# Mutating a nanobody against a DUF7352 domain-containing protein

The target is a DUF7352 domain-containing protein from Actinomycetes.

Target sequence: MTRAIHRYEVPVDDCWHAVDLTGEIVHVDSRSMHTVEIWAIHGPGEPTRRGFRVYGTGHPIPDDAIHVGTAIPPGGQLVWHLLELPETT

Starting nanobody, numbered sequentially rather than by an antibody scheme: EVQLLESGGGEVQPGGSLRLSCAASGFTFSRSMMSWYRQAPGKQREWVSVILRGGTTYYAESVKGRFTISRDNAKNTLYLQMSSLRAEDTAVYYCAKAGWDGGKYPSDDDFYWGQGTLVTVKP

In silico complex, binder last:
Amino acid sequence: MTRAIHRYEVPVDDCWHAVDLTGEIVHVDSRSMHTVEIWAIHGPGEPTRRGFRVYGTGHPIPDDAIHVGTAIPPGGQLVWHLLELPETT
Amino acid sequence: EVQLLESGGGEVQPGGSLRLSCAASGFTFSRSMMSWYRQAPGKQREWVSVILRGGTTYYAESVKGRFTISRDNAKNTLYLQMSSLRAEDTAVYYCAKAGWDGGKYPSDDDFYWGQGTLVTVKP
Repeated sequence: MTRAIHRYEVPVDDCWHAVDLTGEIVHVDSRSMHTVEIWAIHGPGEPTRRGFRVYGTGHPIPDDAIHVGTAIPPGGQLVWHLLELPETT
Repeated sequence: EVQLLESGGGEVQPGGSLRLSCAASGFTFSRSMMSWYRQAPGKQREWVSVILRGGTTYYAESVKGRFTISRDNAKNTLYLQMSSLRAEDTAVYYCAKAGWDGGKYPSDDDFYWGQGTLVTVKP
């Protein structure tokens, strides 16, 4: 059984983005103004398709969205929050 | 090649208004995050505002309520409407496009900047 931490990207673009994950998200950060990054444990098993969107501070979010992490891109004055929309089955 | 050309700067009295424009070419403007920055003499360049591809906007606290960023995707033009101008708004204003999509992380060299347009708010 082999596990590793993989990196995934979420563009900052007013859209929801699907990411296929097998494990827990362990870090969220941003090294550029236009992208938020997810680090998650990747391992054996079926991936789950999960939906993410980036919101800036003060931008209204959906009532059922779940906060995943917050990142401060370069420059320090702008703050990105990564939200997940729960699976509705 | 990305090209950004700012215009609309000038001298204005305190409390006055100016509208800055940025003509863009060499990329798909409608899909791009676009920003304004400014640099006062002797100071570091600071972020002013950003507009996302879907039209959502964010502002630095120092300009919130006074400045409005907008875009016209048909004209490939970014705007900054400035009102209630103050002496501390005096700066060279730059239009900026963050580096292209990049599955890799952009460095500062991946930002594209215009030449800037000077705004002077007289005391």

None of these binders has been made or tested, so all structures and binding effects are predictions.

## Trial 1: T56S

Q: What happens when binder Thr56, in CDR2, becomes serine?

A: Predicted binding is greatly improved, and T56S enters the template, the best design so far. Like threonine, serine hydrogen-bonds to target Asp14 through both backbone and side chain, but it no longer rests against target His59.

Binder Gly54 gains a backbone hydrogen bond to target Asp13, and binder Trp100 meets target His34. Target His59 trades its hydrogen bond with binder Tyr58 for one with the backbone of binder Thr57. Removing the methyl group may let CDR2 settle more closely while keeping the useful hydroxyl.

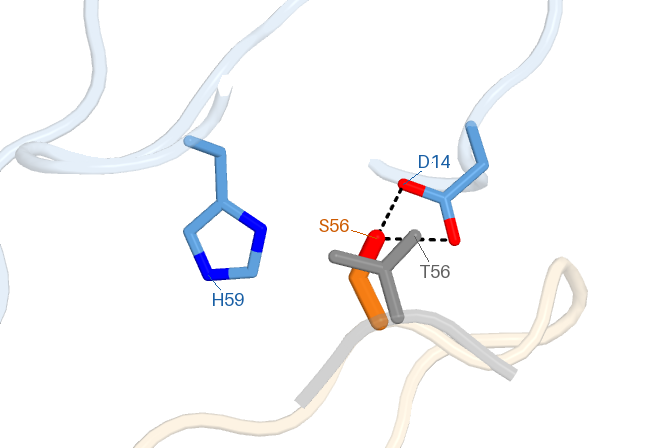
T56S is shown with target Asp14 and His59, with the old side chain gray, the new one orange and target residues blue. These views use one predicted model apiece and draw its polar contacts as dashes; only those that persist from model to model count as bonds in the text.

## Trial 2: Y105K

Q: How does lysine fare in place of binder Tyr105, in CDR3?

A: Y105K is computed to be favorable and joins the template. Tyrosine hydrogen-bonds to target Arg31, whereas lysine only grazes target Arg7 and Glu9. A positive charge near that glutamate may help, though such light contact leaves the reason uncertain.

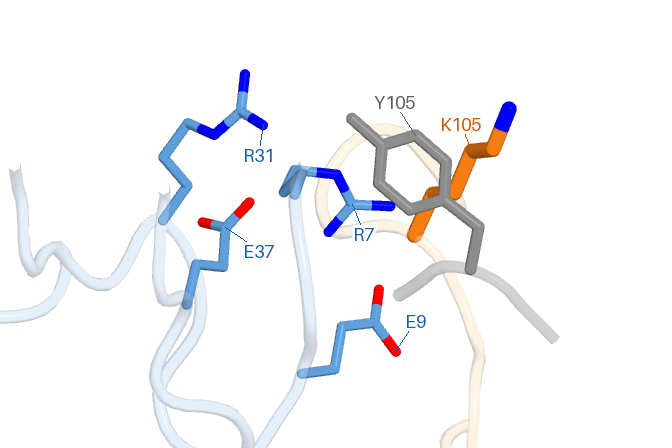
Y105K is shown with target Arg7, Glu9, Arg31 and Glu37.

## Trial 3: D101E

Q: What follows from lengthening binder Asp101, in CDR3, to glutamate?

A: Predicted binding is sharply reduced, so the template keeps aspartate. Neither residue has a lasting contact with the target, and the contacts do not explain the loss. Since the charge is the same, an effect on loop shape is one possibility.

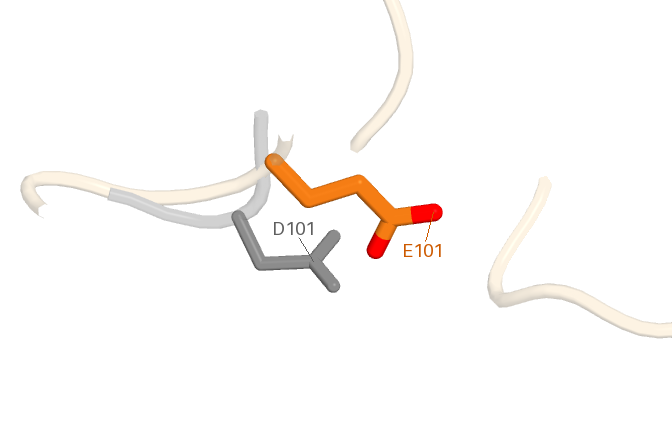
D101E is shown with no target residue near enough to draw.

## Trial 4: W100Y + D110H

Q: What if binder Trp100 becomes tyrosine and Asp110 becomes histidine, both in CDR3?

A: The pair leaves predicted binding essentially unchanged and is not adopted. Tyrosine lies against target Pro11 and His34 as tryptophan does, suggesting that either aromatic ring can cover this patch. Binder His110 gives up the aspartate's hydrogen bond and packing with target His34, and binder Val50 loses touch with target Met33. Those contacts may be dispensable, or the mutations may offset each other.

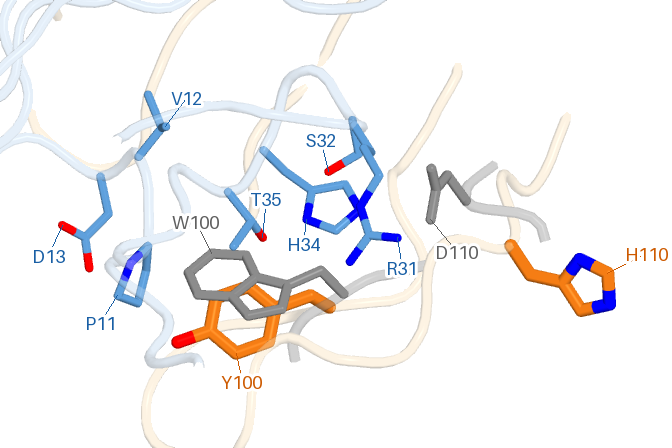
W100Y + D110H is shown with target residues including Pro11, His34 and Thr35.

## Trial 5: G54N

Q: How does the design respond to asparagine at binder Gly54, in CDR2?

A: G54N is computed to be strongly unfavorable, and glycine stays. Its backbone hydrogen-bonds to target Asp14 and to the backbone of target Asp13. The variant cannot be placed reliably on the target, so its contacts are unknown. This turn may depend on glycine's small size or backbone freedom.

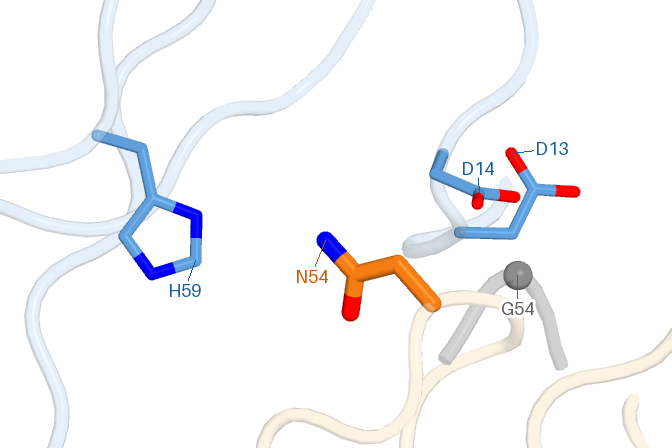
G54N is shown with target Asp13, Asp14 and His59.

## Trial 6: P106R

Q: What does arginine do in place of binder Pro106, in CDR3?

A: Predicted binding is about the same, and the template stands. Proline only brushes target Arg7, Glu9 and Ser32, and arginine finds no stable partner. Neither side chain appears to contribute much to the interface.

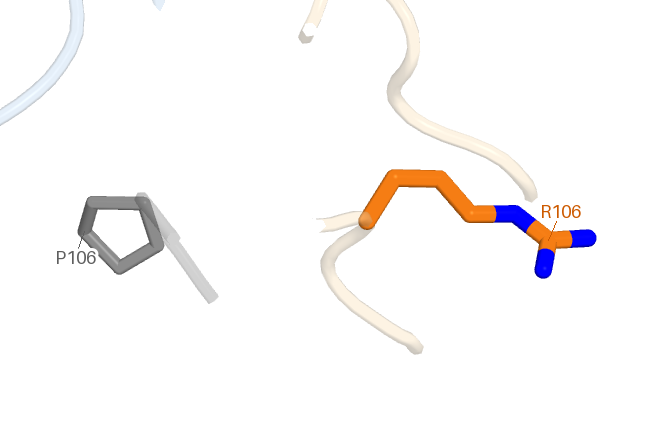
P106R is shown with the earlier binder overlaid on the new pose and no target residue near enough to draw.

## Trial 7: G99P + P106T

Q: What results when binder Gly99 becomes proline and Pro106 becomes threonine, both in CDR3?

A: Predicted binding is improved, and both mutations enter the template. Binder Pro99 rests against target His34, where glycine has no steady contact, while Thr106 loses the old proline's glancing contacts. In CDR2, binder Leu52 gains packing with target Asp13, binder Arg53 meets target Cys15, and binder Tyr58 regains its hydrogen bond to target His59.

Proline restricts the backbone and may hold CDR3 in a useful shape at position 99. Neither mutation is tried alone, however, so the credit belongs to the pair.

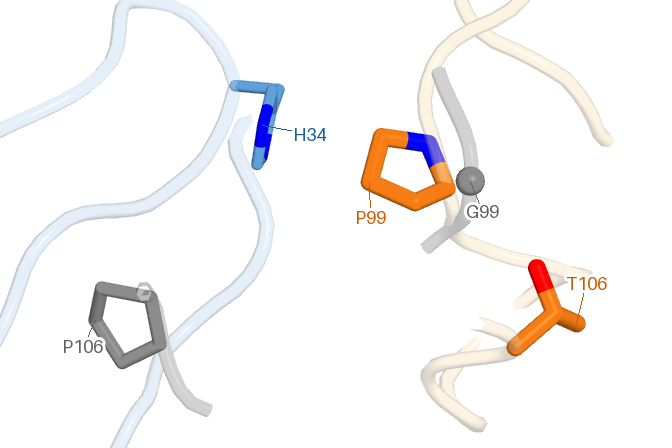
G99P + P106T is shown with target His34, with the earlier binder overlaid on the new pose.

## Trial 8: D109Q

Q: What is the effect of replacing binder Asp109, in CDR3, with glutamine?

A: D109Q is computed to be roughly neutral and is not kept. Aspartate sits near the similarly charged target Glu9, and its backbone hydrogen-bonds to target His34. Glutamine removes that charge but only skims the histidine, which gains a hydrogen bond with binder Asp110. These gains and losses may cancel.

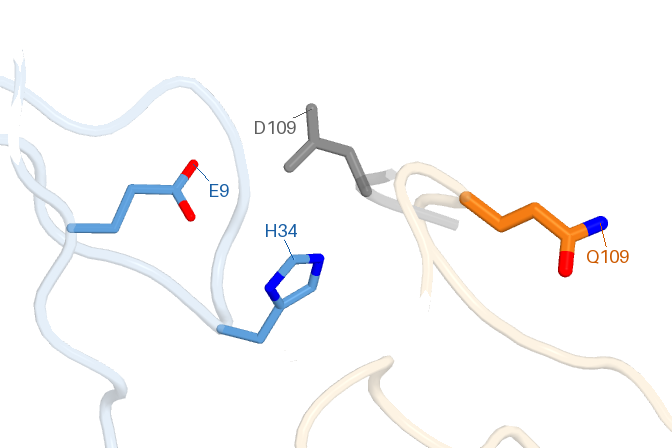
D109Q is shown with target Glu9 and His34.

## Trial 9: G102Y

Q: How does tyrosine compare with glycine at binder position 102, in CDR3?

A: With G102Y, predicted binding is reduced, so glycine remains. It lightly touches target Pro11 and Asp13, whereas tyrosine makes no persistent contact. The bulky ring may disturb the loop while adding no packing in return.

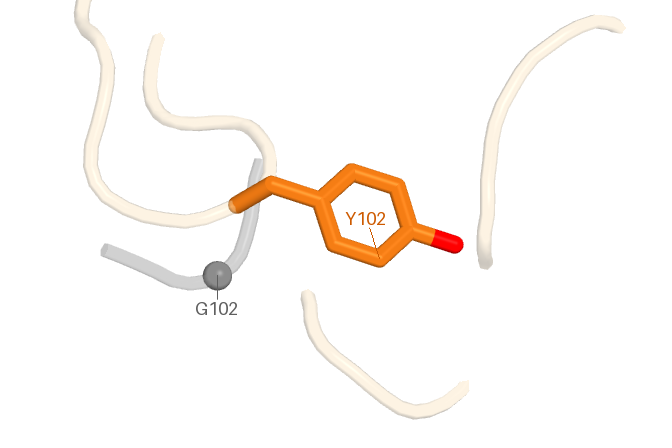
G102Y is shown with no target residue near enough to draw.

## Trial 10: Y58Q

Q: What happens when binder Tyr58, in CDR2, becomes glutamine?

A: The mutation is computed to be highly unfavorable, and the template keeps tyrosine. Tyrosine lies against target Gly56, His59, Leu78 and Trp80, hydrogen-bonding to His59 and the Gly56 backbone. Glutamine retains only the Leu78 and Trp80 packing, and binder Gly54 loses its backbone bond to target Asp13. A flexible amide probably cannot fill this site as a broad aromatic ring does.

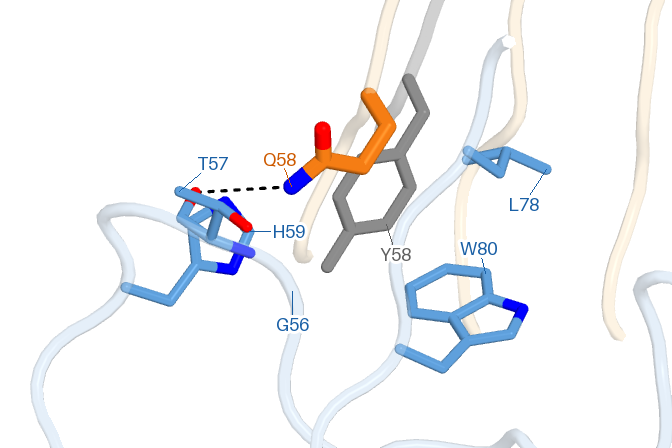
Y58Q is shown with target Gly56, Thr57, His59, Leu78 and Trp80.

## Trial 11: S56K + F111L

Q: What if binder Ser56 in CDR2 becomes lysine while Phe111 in CDR3 becomes leucine?

A: Predicted binding is reduced, and neither mutation is kept. Lysine packs against target Asp14 and His59 and forms a salt bridge with Asp14, but it loses serine's hydrogen bonds and approaches the target's positively charged Arg53. Phenylalanine covers target Met33 and His34, while leucine only grazes His34.

Binder Gly54 and Gly55 also lose backbone bonds to target Asp13 and Asp14, respectively, and binder Met33 parts from target Val12. The salt bridge seems unable to repay these losses, though each mutation's share is unknown.

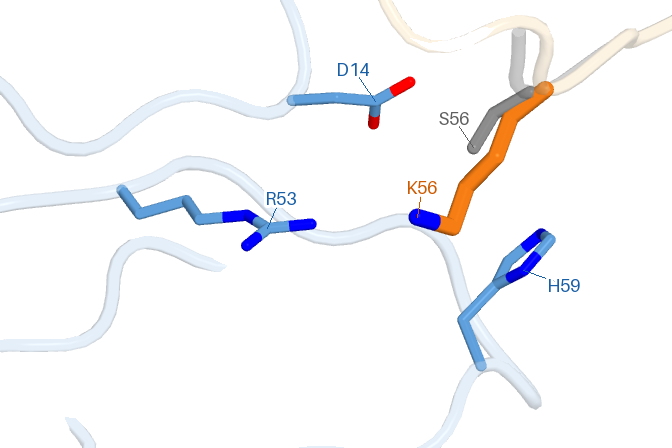
S56K is shown with target Asp14, Arg53 and His59.

## Trial 12: M33L + R53Y

Q: How does the binder fare with leucine for Met33 in CDR1 and tyrosine for Arg53 in CDR2?

A: This pair is computed to be strongly unfavorable and is dropped. Leucine keeps methionine's contacts with target Val12 and His34 but misses the target's own Met33. Tyrosine lies against target Asp13 and Cys15 as arginine does, but cannot form its salt bridge with Asp13. The lost charge pairing is a plausible cause, although the trial does not isolate it.

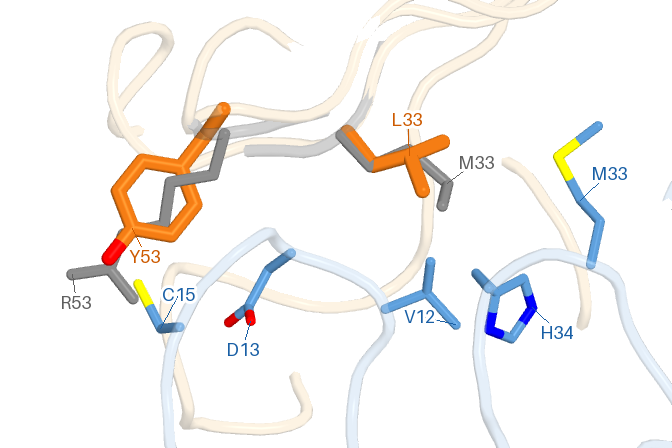
M33L + R53Y is shown with target Val12, Asp13, Cys15, Met33 and His34.

## Trial 13: P99I

Q: What does isoleucine do in place of binder Pro99, in CDR3?

A: Predicted binding is greatly reduced, so proline stays. Isoleucine fails to keep the contact with target His34. Binder Tyr37 and Trp100 lose their packing with target Met33 and Glu9, respectively, and target His59 switches its hydrogen bond from binder Tyr58 to the backbone of binder Thr57. Since both side chains are nonpolar, proline's compact ring and backbone shape probably matter more here than hydrophobicity.

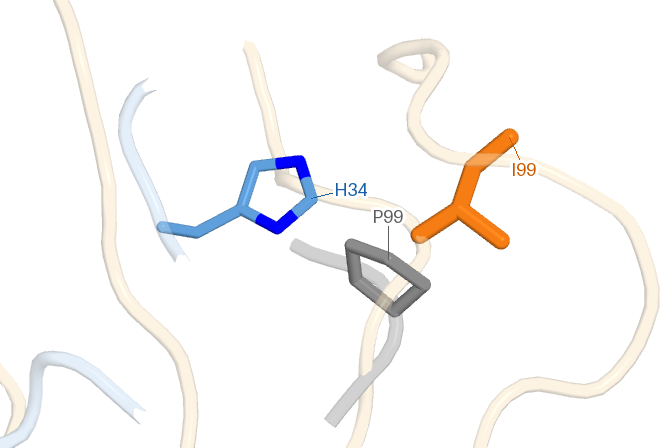
P99I is shown with target His34.

## Trial 14: Y58T

Q: What follows when binder Tyr58, in CDR2, becomes threonine?

A: Y58T is computed to be highly unfavorable, and the template stands. The variant has no reliable placement, so its contacts cannot be compared. Threonine keeps a hydroxyl but is probably too short to span target Gly56, His59, Leu78 and Trp80. As with Y58Q, this points to a need for tyrosine's reach and ring.

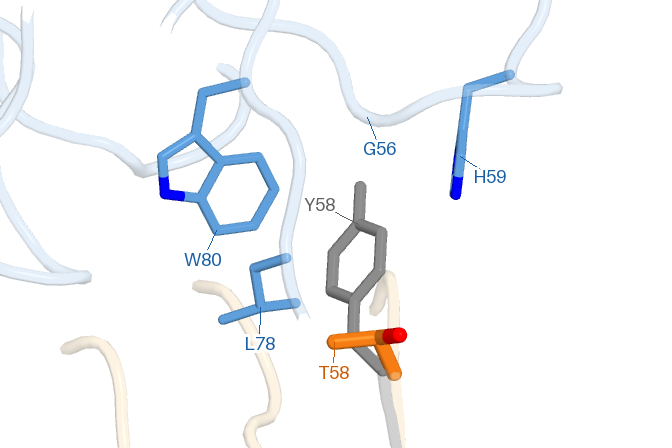
Y58T is shown with target Gly56, His59, Leu78 and Trp80, with the variant overlaid on the template's pose.

## Trial 15: M33I

Q: How does isoleucine compare with methionine at binder position 33, in CDR1?

A: Predicted binding is practically unchanged, and the template retains methionine. Isoleucine still meets target Val12 and His34, and exchanges target Met33 for Asp13. Binder Trp100 gains packing with target Val10, while binder Tyr37 loses it with target Met33. Binder Tyr58 and Trp100 also lose hydrogen bonds to the backbones of target Gly56 and His34, respectively. The new packing may balance the losses.

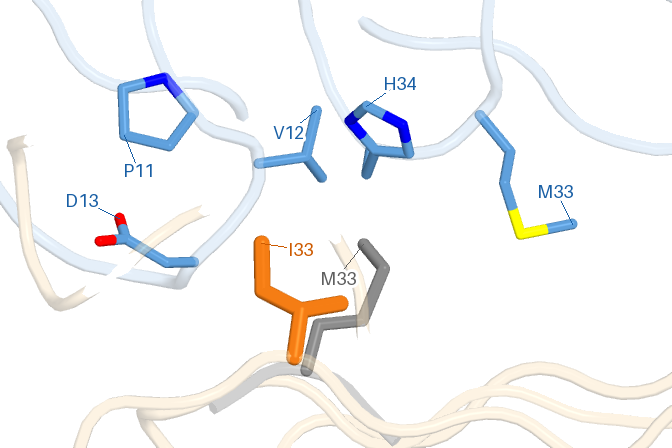
M33I is shown with target Pro11, Val12, Asp13, Met33 and His34.

## Trial 16: M33N + L52V

Q: What results when binder Met33 in CDR1 becomes asparagine and Leu52 in CDR2 becomes valine?

A: Predicted binding is sharply reduced, and neither mutation is adopted. Asparagine hydrogen-bonds to the backbone of target Val12 but gives up methionine's packing with target Val12, Met33 and His34. Valine reaches only target Asp13, where leucine also covers Val12 and Asp14.

Binder Tyr37 again parts from target Met33, and binder Trp100 loses its bond to the target His34 backbone. M33I tolerates both losses, so thinner nonpolar packing around target Val12 is the likelier cause, and either mutation could contribute.

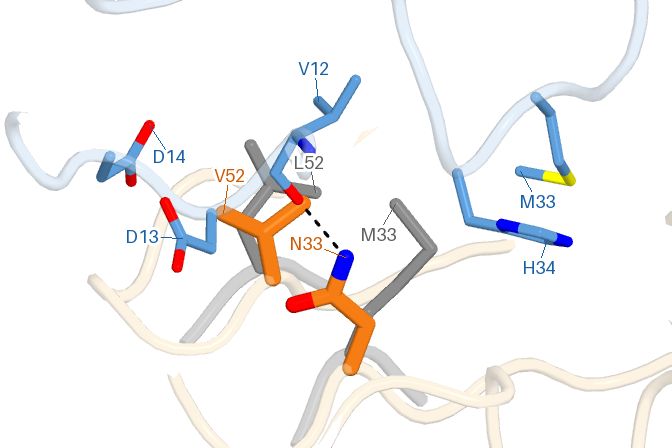
M33N + L52V is shown with target Val12, Asp13, Asp14, Met33 and His34.

## The resulting design: T56S + G99P + Y105K + P106T

The best design overall is the template from trial 7. Its predicted binding is greatly improved over the start, and its interface is modelled with confidence.

Final sequence: EVQLLESGGGEVQPGGSLRLSCAASGFTFSRSMMSWYRQAPGKQREWVSVILRGGSTYYAESVKGRFTISRDNAKNTLYLQMSSLRAEDTAVYYCAKAPWDGGKKTSDDDFYWGQGTLVTVKP

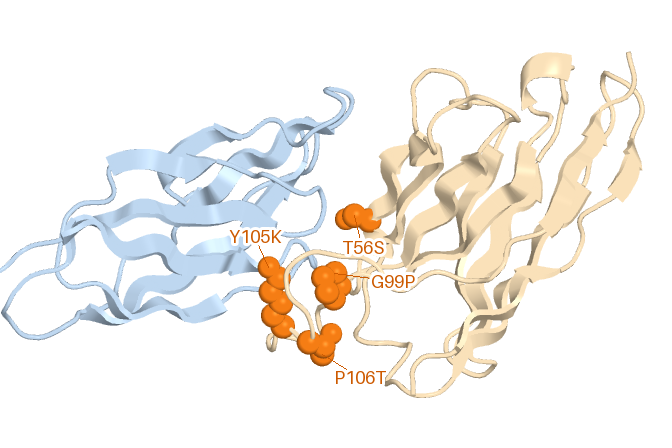
The final complex is shown with the target pale blue, the binder pale orange and the side chains of T56S + G99P + Y105K + P106T as orange spheres.

## What this target wants from a binder

The predictions favor a CDR2 that fits closely around target Asp13 and Asp14. Binder Gly54, Gly55 and a small Ser56 supply hydrogen bonds, Leu52 adds packing, and Arg53 provides a positive charge. They also favor tyrosine at binder position 58, against target Gly56, His59, Leu78 and Trp80.

Around target Val12, Met33 and His34, the favored surface is largely nonpolar. The binder offers methionine or isoleucine at 33, proline at 99, and aromatic rings at 100 and 111, supported by framework Tyr37, Trp47 and Val50. Lysine is preferred to tyrosine at binder position 105, where it forms a salt bridge with target Glu9 in the final model.

The predictions argue against enlarging binder Gly54 or Gly102, removing the Tyr58 ring, or replacing Pro99 with isoleucine. They also disfavor lengthening binder Asp101, despite its lack of steady target contact. With less certainty, because the evidence comes from paired mutations, they discourage lysine at binder position 56, loss of the charge on binder Arg53, and smaller or more polar side chains against target Val12.